Biochemist: The target is the growth inhibitor PemK: MNILQYNIYTFNSENSEEMIYAVVLSPNEMNEVLKTVIVAPLCNQCDITPTTFLIDDITRVRLDQITTIEKINVDNYIAKINDSQIQKIKNTLDEMLIK

The starting binder is a nanobody, numbered sequentially along its chain: QVQLQESGGGLVQPGGSLRLSCAASGSISSRTIRGWYRQAPGKQRELVAAIGSDDHTNYADSVKGRFTISRDNAKNTVYLQMNSLKPEDTAVYYCTADDLSRMTRYWGQGTQVTVSS

Modelled complex:
């Protein structure tokens, strides 16, 4: 399965029977070459904060919980996020990590 | 809250075709992702095909070019068209619905597909 930046996937969890829902943040050049991808997990019941915000009516992305997951753990493609949501992620990462 | 029922499995010869159907009952949101997994005896369950809410499709490498997933939203039904079947396609096929709003996967009861001469 090709894993693409700003797409949402499910990943198998080694520590739980539950699937991890996450948006891929790493660029496609890295996704093609490395064994891992960089992701931000999704949640439905976490508080809205400057680093945790809605990507649809209910689902939130947690940019303060960025992690790496091995590509062998990818399970299924779920969705892509729209351009305005991508831009908000980029702006937030810029504030958190660059500025 | 969501129930999934597979149909269309059976015995078929190598090179043959089958079409699986998965009807969903209950409330299905527009963000529901539909898929097919299969499990052969003694093997782990694996993804076969999935179709996202944006109609994006994904296939296991072992079935690309032979299997096609599609859906009919009016009937809340997804289909798996399986062509050029091989003995290694023998498995129980399960349909799934991933409800992103609840971050929960629903499973059907499974339908047997047997490819044998």
């Amino acid at each position: 399965m090709n894993i693409l930046q700003y797409n949402i996937y499910t990943f198998n969890s080694e520590n739980s029977e539950e699937m991890i829902y996450a948006v891929v943040l790493s660029p496609n050049e890295m996704n093609e070459v490395l064994k891992t991808v960089i992701v931000a997990p999704l949640c439905n019941q976490c508080d809205i904060t400057p680093t945790t915000f809605l990507i649809d009516d209910i689902t939130r992305v947690r940019l303060d919980q960025i992690t790496t997951i091995e590509k062998i753990n990818v399970d299924n493609y779920i969705a892509k996020i729209n351009d305005s949501q991508i831009q908000k992620i980029k702006n937030t990462l810029d504030e958190m990590l660059i500025k | 809250q969501v129930q999934l029922q597979e149909s269309g499995g059976g015995l078929v010869q190598p090179g043959g075709s089958l079409r699986l159907s998965c009807a969903a009952s209950g409330s299905i949101s527009s963000r529901t992702i539909r898929g097919w997994y299969r499990q052969a005896p003694g093997k782990q369950r694996e993804l076969v095909a999935a179709i996202g809410s944006d109609d994006h499709t994904n296939y296991a490498d072992s079935v690309k070019g032979r299997f096609t997933i599609s859906r009919d939203n009016a009937k809340n039904t997804v289909y798996l068209q399986m062509n050029s079947l091989k003995p290694e396609d023998t498995a129980v096929y399960y349909c799934t619905a991933d409800d992103l709003s609840r971050m929960t996967r629903y499973w059907g009861q499974g339908t047997q597909v047997t490819v044998s001469s």

All structures here are models of target and binder together, and all outcomes are predicted rather than measured.

What does Met103→Leu do in the binder's CDR3?

Structural biologist: Met103 rests against the target's Tyr21, Leu42, Cys43 and Asn44. The mutation is predicted to improve binding, so this mutant becomes the parent sequence. Leucine keeps those neighbors, while binder Asp98 gains packing and a hydrogen bond with target Tyr21. A less flexible side chain may settle this patch better.

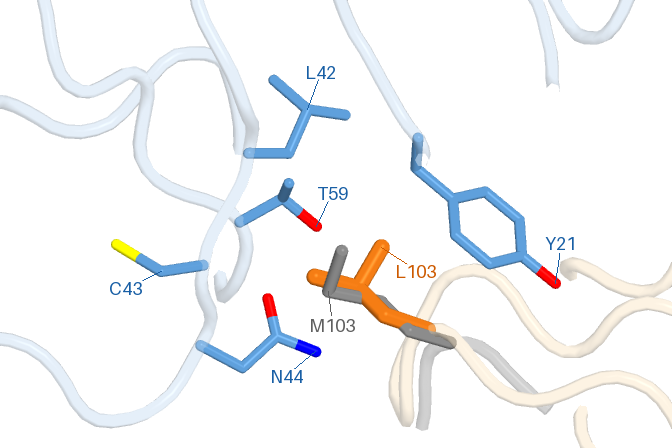
Met103→Leu near target Tyr21, Leu42, Cys43 and Asn44, with the old side chain gray, the new one orange and target residues blue. In every panel, a dashed line is a polar contact in that particular model; only those that persist from model to model count as bonds in the text.

Biochemist: What about Leu100→Arg in the same loop?

Structural biologist: Leu100 touches target Ile78, and its backbone hydrogen-bonds to target Asn44. Predicted affinity is far lower. Arginine still reaches Ile78 and forms a salt bridge with target Asp56, but the Asn44 bond disappears and binder Asp98 loses target Tyr21. New charge pairing apparently cannot repay that disruption.

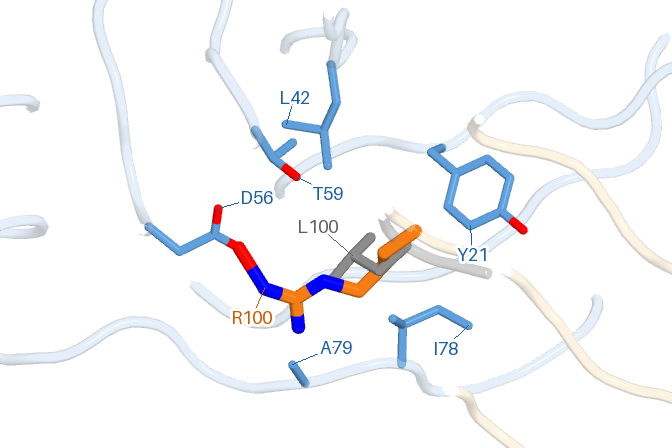
Leu100→Arg near target Tyr21, Asp56 and Ile78.

Biochemist: And next door, Ser101→Arg?

Structural biologist: Ser101 makes a backbone hydrogen bond to target Asn44. Predicted binding is about the same, so serine stays. Arginine keeps that bond, pairs with target Asp57 and touches target Ile58, gains perhaps offset by immobilizing a long, well-hydrated side chain.

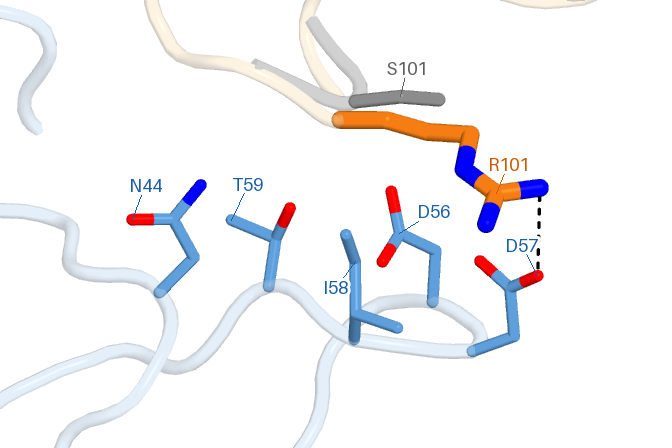
Ser101→Arg beside target Asn44, Asp57 and Ile58.

Biochemist: How does Asn58→Leu fare in CDR2?

Structural biologist: Binder Asn58 only grazes the target's Met1 and Asn76. The mutation is expected to hurt. Leucine does lie against Met1, so the contacts don't explain the loss.

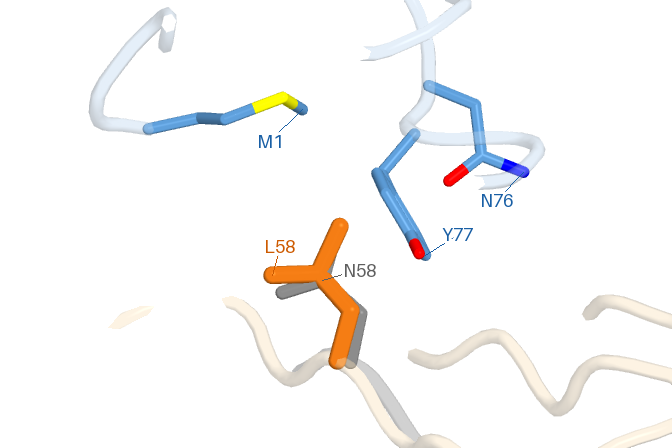
Asn58→Leu near target Met1, Asn76 and Tyr77.

Biochemist: Back in CDR3, what happens with Asp98→Trp?

Structural biologist: Asp98 lies against target Tyr21 and Ile78, hydrogen-bonding to the tyrosine. Tryptophan is predicted to impair binding. It contacts the target's Thr10, Asn76 and Ile78 and hydrogen-bonds to its Asp75, but gives up Tyr21. Binder Arg105 also loses its bond to Thr10, suggesting that the large ring crowds its neighbors.

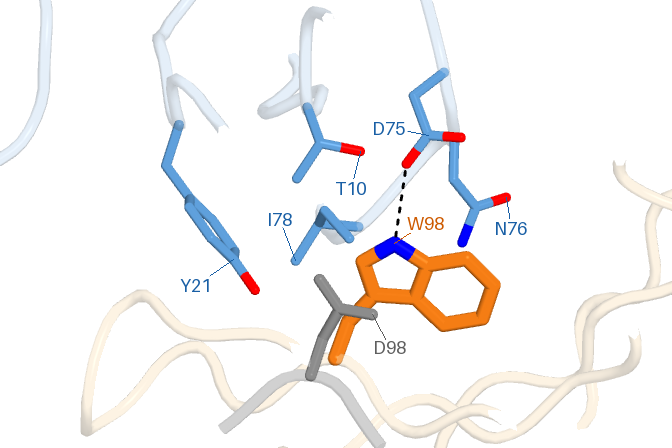
Asp98→Trp among target Thr10, Tyr21, Asp75, Asn76 and Ile78.

Biochemist: And Asp98→Asn?

Structural biologist: Starting from the same contacts with target Tyr21 and Ile78, predicted affinity is much lower. Asparagine still touches Ile78 and hydrogen-bonds to Tyr21, but no longer packs against the tyrosine, and binder Arg105 again loses target Thr10. Since the shape hardly changes, aspartate's negative charge may be what organizes this region.

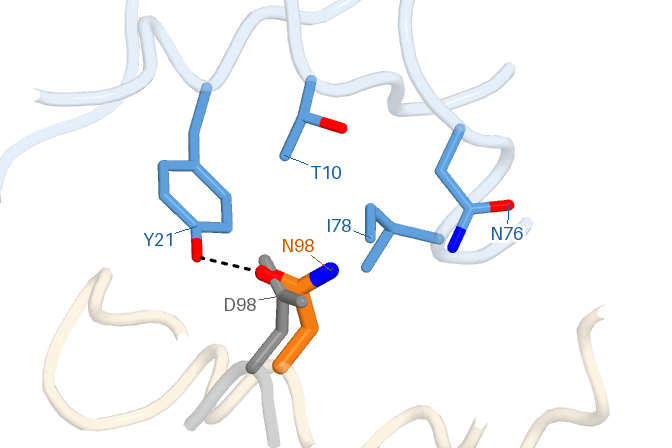
Asp98→Asn near target Thr10, Tyr21 and Ile78.

Biochemist: What comes of combining Asn58→Gln in CDR2 with Leu103→Phe in CDR3?

Structural biologist: Asn58 brushes target Met1 and Asn76, while Leu103 sits against target Tyr21, Leu42, Cys43 and Asn44. The pair is predicted to diminish binding sharply. The mutant cannot be placed reliably on the target, so its contacts are unknown. Phenylalanine may be too bulky, but neither mutation can be blamed individually.

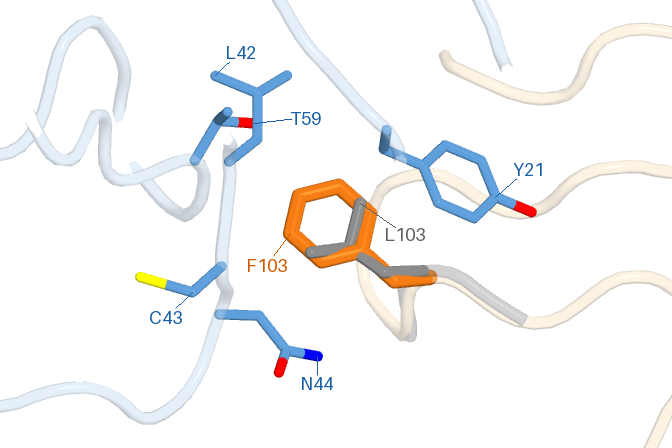
Leu103→Phe near target Tyr21, Leu42, Cys43 and Asn44.

Biochemist: What does Arg31→Ile do in CDR1?

Structural biologist: Arg31 forms a salt bridge with target Asp56 and a hydrogen bond with target Thr59. Predicted affinity hardly moves, and arginine is retained. Isoleucine finds no stable partner, but binder Thr32 picks up target Ile78, and binder Leu100 gains target Ile8 and Thr59. Either these compensate or the salt bridge contributes little.

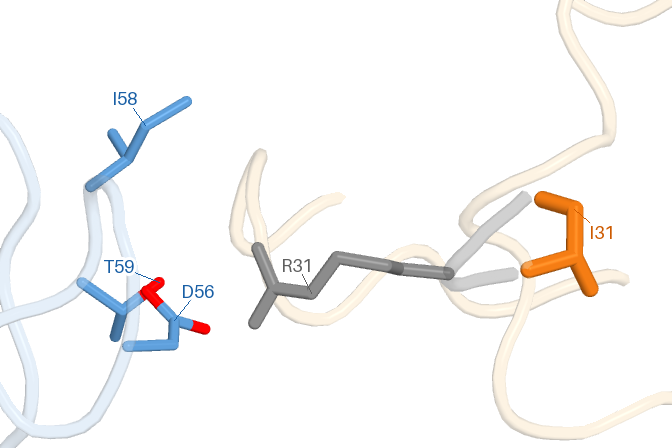
Arg31→Ile near target Asp56, Ile58 and Thr59.

Biochemist: How about Asp98→Thr?

Structural biologist: This replaces the CDR3 aspartate that engages target Tyr21 and Ile78, and it is expected to hurt badly. No dependable binding arrangement emerges. Tryptophan, asparagine and threonine all remove the negative charge, which supports the inference that it matters.

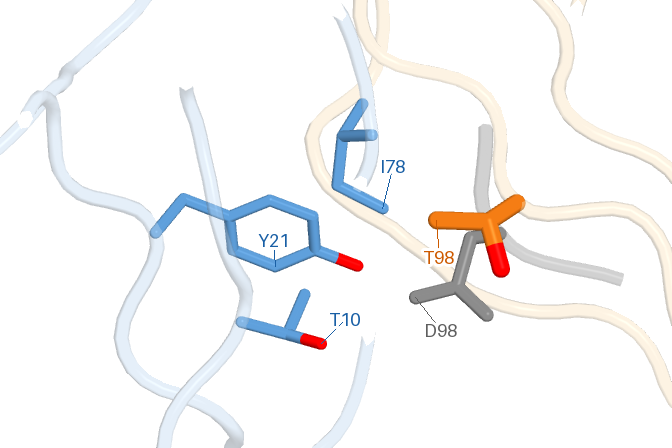
Asp98→Thr beside target Thr10, Tyr21 and Ile78.

Biochemist: And Ile33→Ala in CDR1 together with His56→Ile in CDR2?

Structural biologist: Binder Ile33 touches target Ile78, and binder His56 touches target Tyr77. Together the mutations are predicted to boost binding, and both enter the parent sequence. Each position keeps its partner, and Ile56 also reaches target Lys80. Binder Ser53 gains a backbone-to-backbone hydrogen bond with Ile78, binder Asp54 meets Tyr77, and binder Leu100 meets target Ile8. The smaller alanine may let CDR2 approach the target strand, though the two effects cannot be separated.

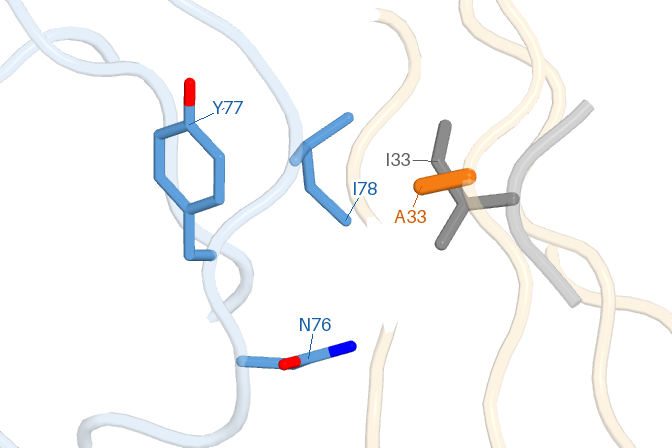
Ile33→Ala near target Asn76, Tyr77 and Ile78.

Biochemist: What follows from Arg105→Met in CDR3?

Structural biologist: Arg105 forms a salt bridge with the target's Asp75, hydrogen-bonds to its Thr10, leans on its Met19 and has a backbone hydrogen bond with its Tyr21. With methionine, predicted affinity is far lower. Only the backbone bond survives, and binder Leu47 loses target Asn76. This site probably needs arginine's charged, hydrogen-donating tip.

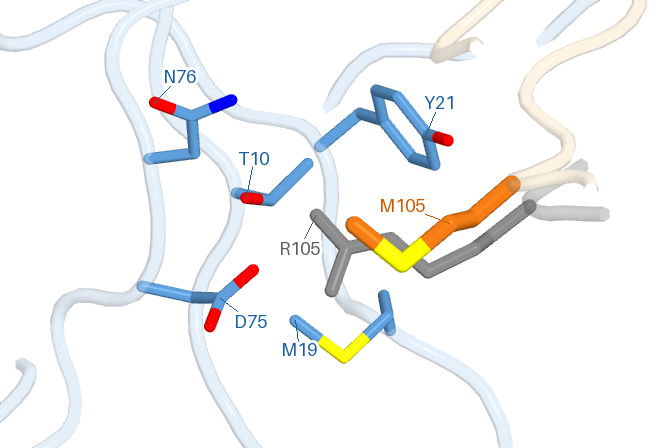
Arg105→Met among target Thr10, Met19, Tyr21 and Asp75.

Biochemist: What about Ser101→Ala?

Structural biologist: Ser101 holds target Asn44 through its backbone. The mutation is expected to make little difference and is not carried forward. Alanine preserves the bond and touches target Ile58, as arginine does. A main-chain interaction plausibly explains why such different side chains are tolerated.

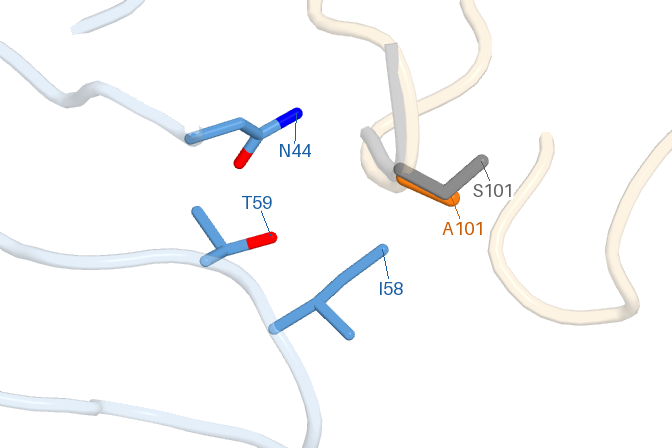
Ser101→Ala near target Asn44, Ile58 and Thr59.

Biochemist: And Thr104→Val, further along CDR3?

Structural biologist: Thr104 makes a backbone hydrogen bond to target Tyr21. Predicted binding is essentially unchanged, so threonine remains. The similarly shaped valine makes the same bond, suggesting that the hydroxyl is dispensable.

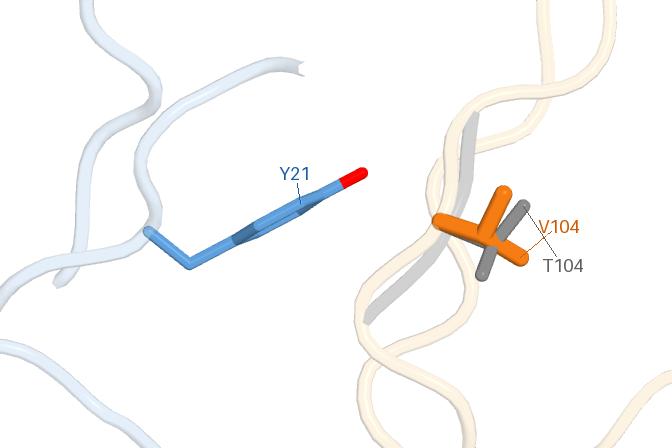
Thr104→Val beside target Tyr21.

Biochemist: How does Gly52→Ala fare in CDR2?

Structural biologist: Gly52 scarcely reaches target Tyr77 and Ile78. Alanine is expected to help and joins the parent sequence. It nestles against both residues, and binder Ser53 adds a hydrogen bond to the Ile78 backbone. The methyl group likely fills a small gap and may steady the binder's main chain.

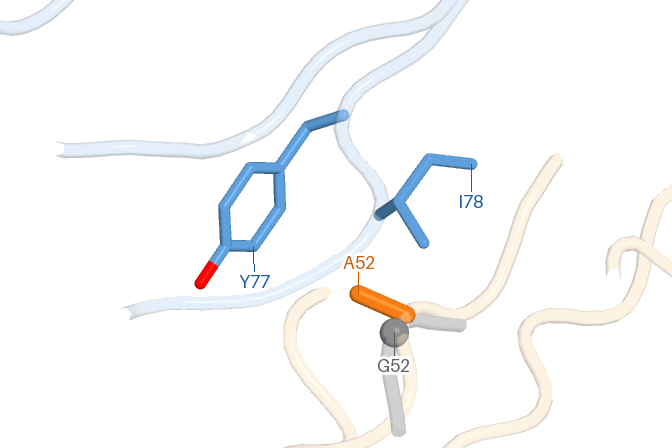
Gly52→Ala beside target Tyr77 and Ile78.

Biochemist: What does Leu103→Met do in this background?

Structural biologist: Leu103 still contacts target Tyr21, Leu42, Cys43 and Asn44. Restoring methionine is predicted to impair binding, so leucine stays. The partners are identical and don't explain the difference, but both directions of this swap favor leucine, perhaps for its branched shape.

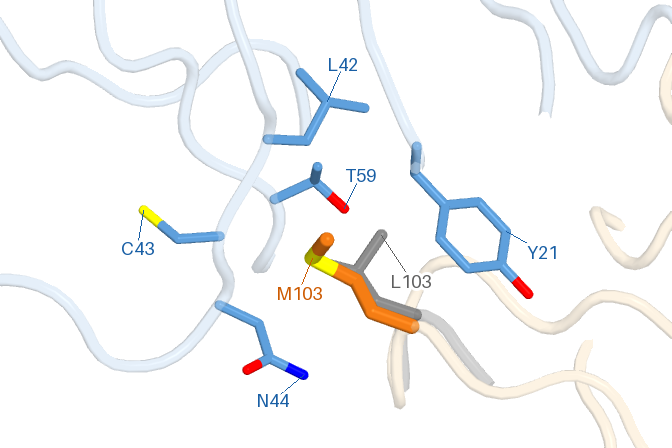
Leu103→Met near target Tyr21, Leu42, Cys43 and Asn44.

Biochemist: And Ile56→Val in CDR2?

Structural biologist: In the current parent sequence, binder Ile56 rests on target Tyr77. Predicted affinity stays about level, and isoleucine is kept. Valine touches the same ring, so the extra carbon seems to add little.

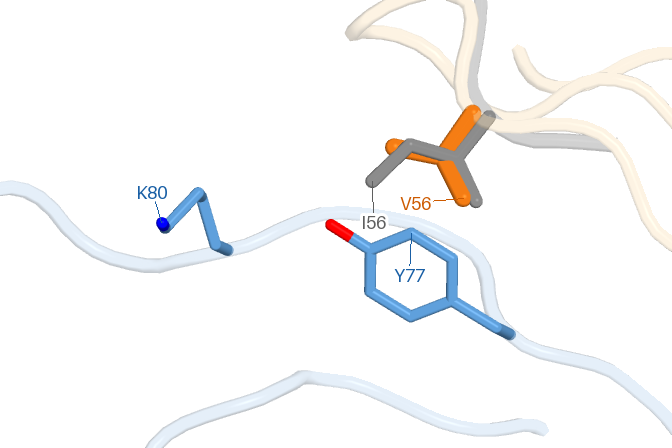
Ile56→Val near target Tyr77 and Lys80.

Biochemist: Which design comes out best overall?

Structural biologist: The one carrying Ile33→Ala, Gly52→Ala, His56→Ile and Met103→Leu. Its predicted affinity is far higher than the starting binder's, and its interface is modeled with confidence. Its sequence is: QVQLQESGGGLVQPGGSLRLSCAASGSISSRTARGWYRQAPGKQRELVAAIASDDITNYADSVKGRFTISRDNAKNTVYLQMNSLKPEDTAVYYCTADDLSRLTRYWGQGTQVTVSS

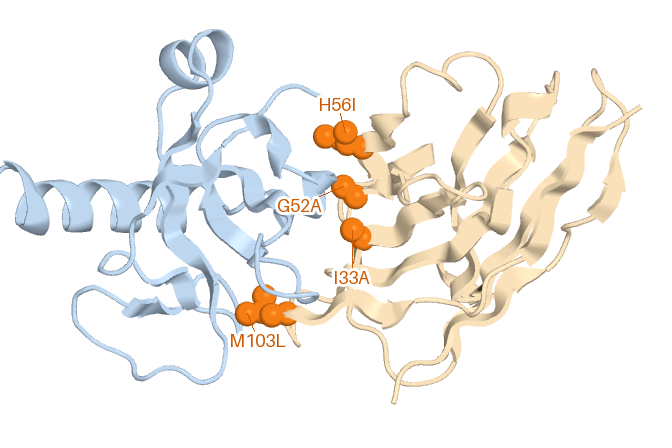
The whole final complex, with the target pale blue, the binder pale orange and side chains that differ from the start as orange spheres.

Biochemist: So what does this target want from a binder?

Structural biologist: The predictions favor a close fit around the target's Tyr21 and along its Tyr77–Ile78 strand. In CDR3, that means leucine at 103 against target Tyr21 and Leu42 through Asn44, and leucine at 100 against target Ile8 and Ile78. They also favor specific charges: binder Asp98 facing Tyr21, and binder Arg105 linking target Asp75 and Thr10. Along the strand, they prefer compact nonpolar side chains: alanine at binder position 52, and alanine at 33 together with isoleucine or valine at 56, leaving binder Ser53 to hydrogen-bond with the target backbone.

Binder positions 31, 101 and 104 tolerate the replacements tried. The predictions argue against neutralizing Asp98 or Arg105, putting arginine at 100 or leucine at 58, and combining glutamine at 58 with phenylalanine at 103. Mutants with added salt bridges to the target's Asp56–Asp57 loop show no predicted benefit, so a new contact alone is a poor reason to keep a mutation.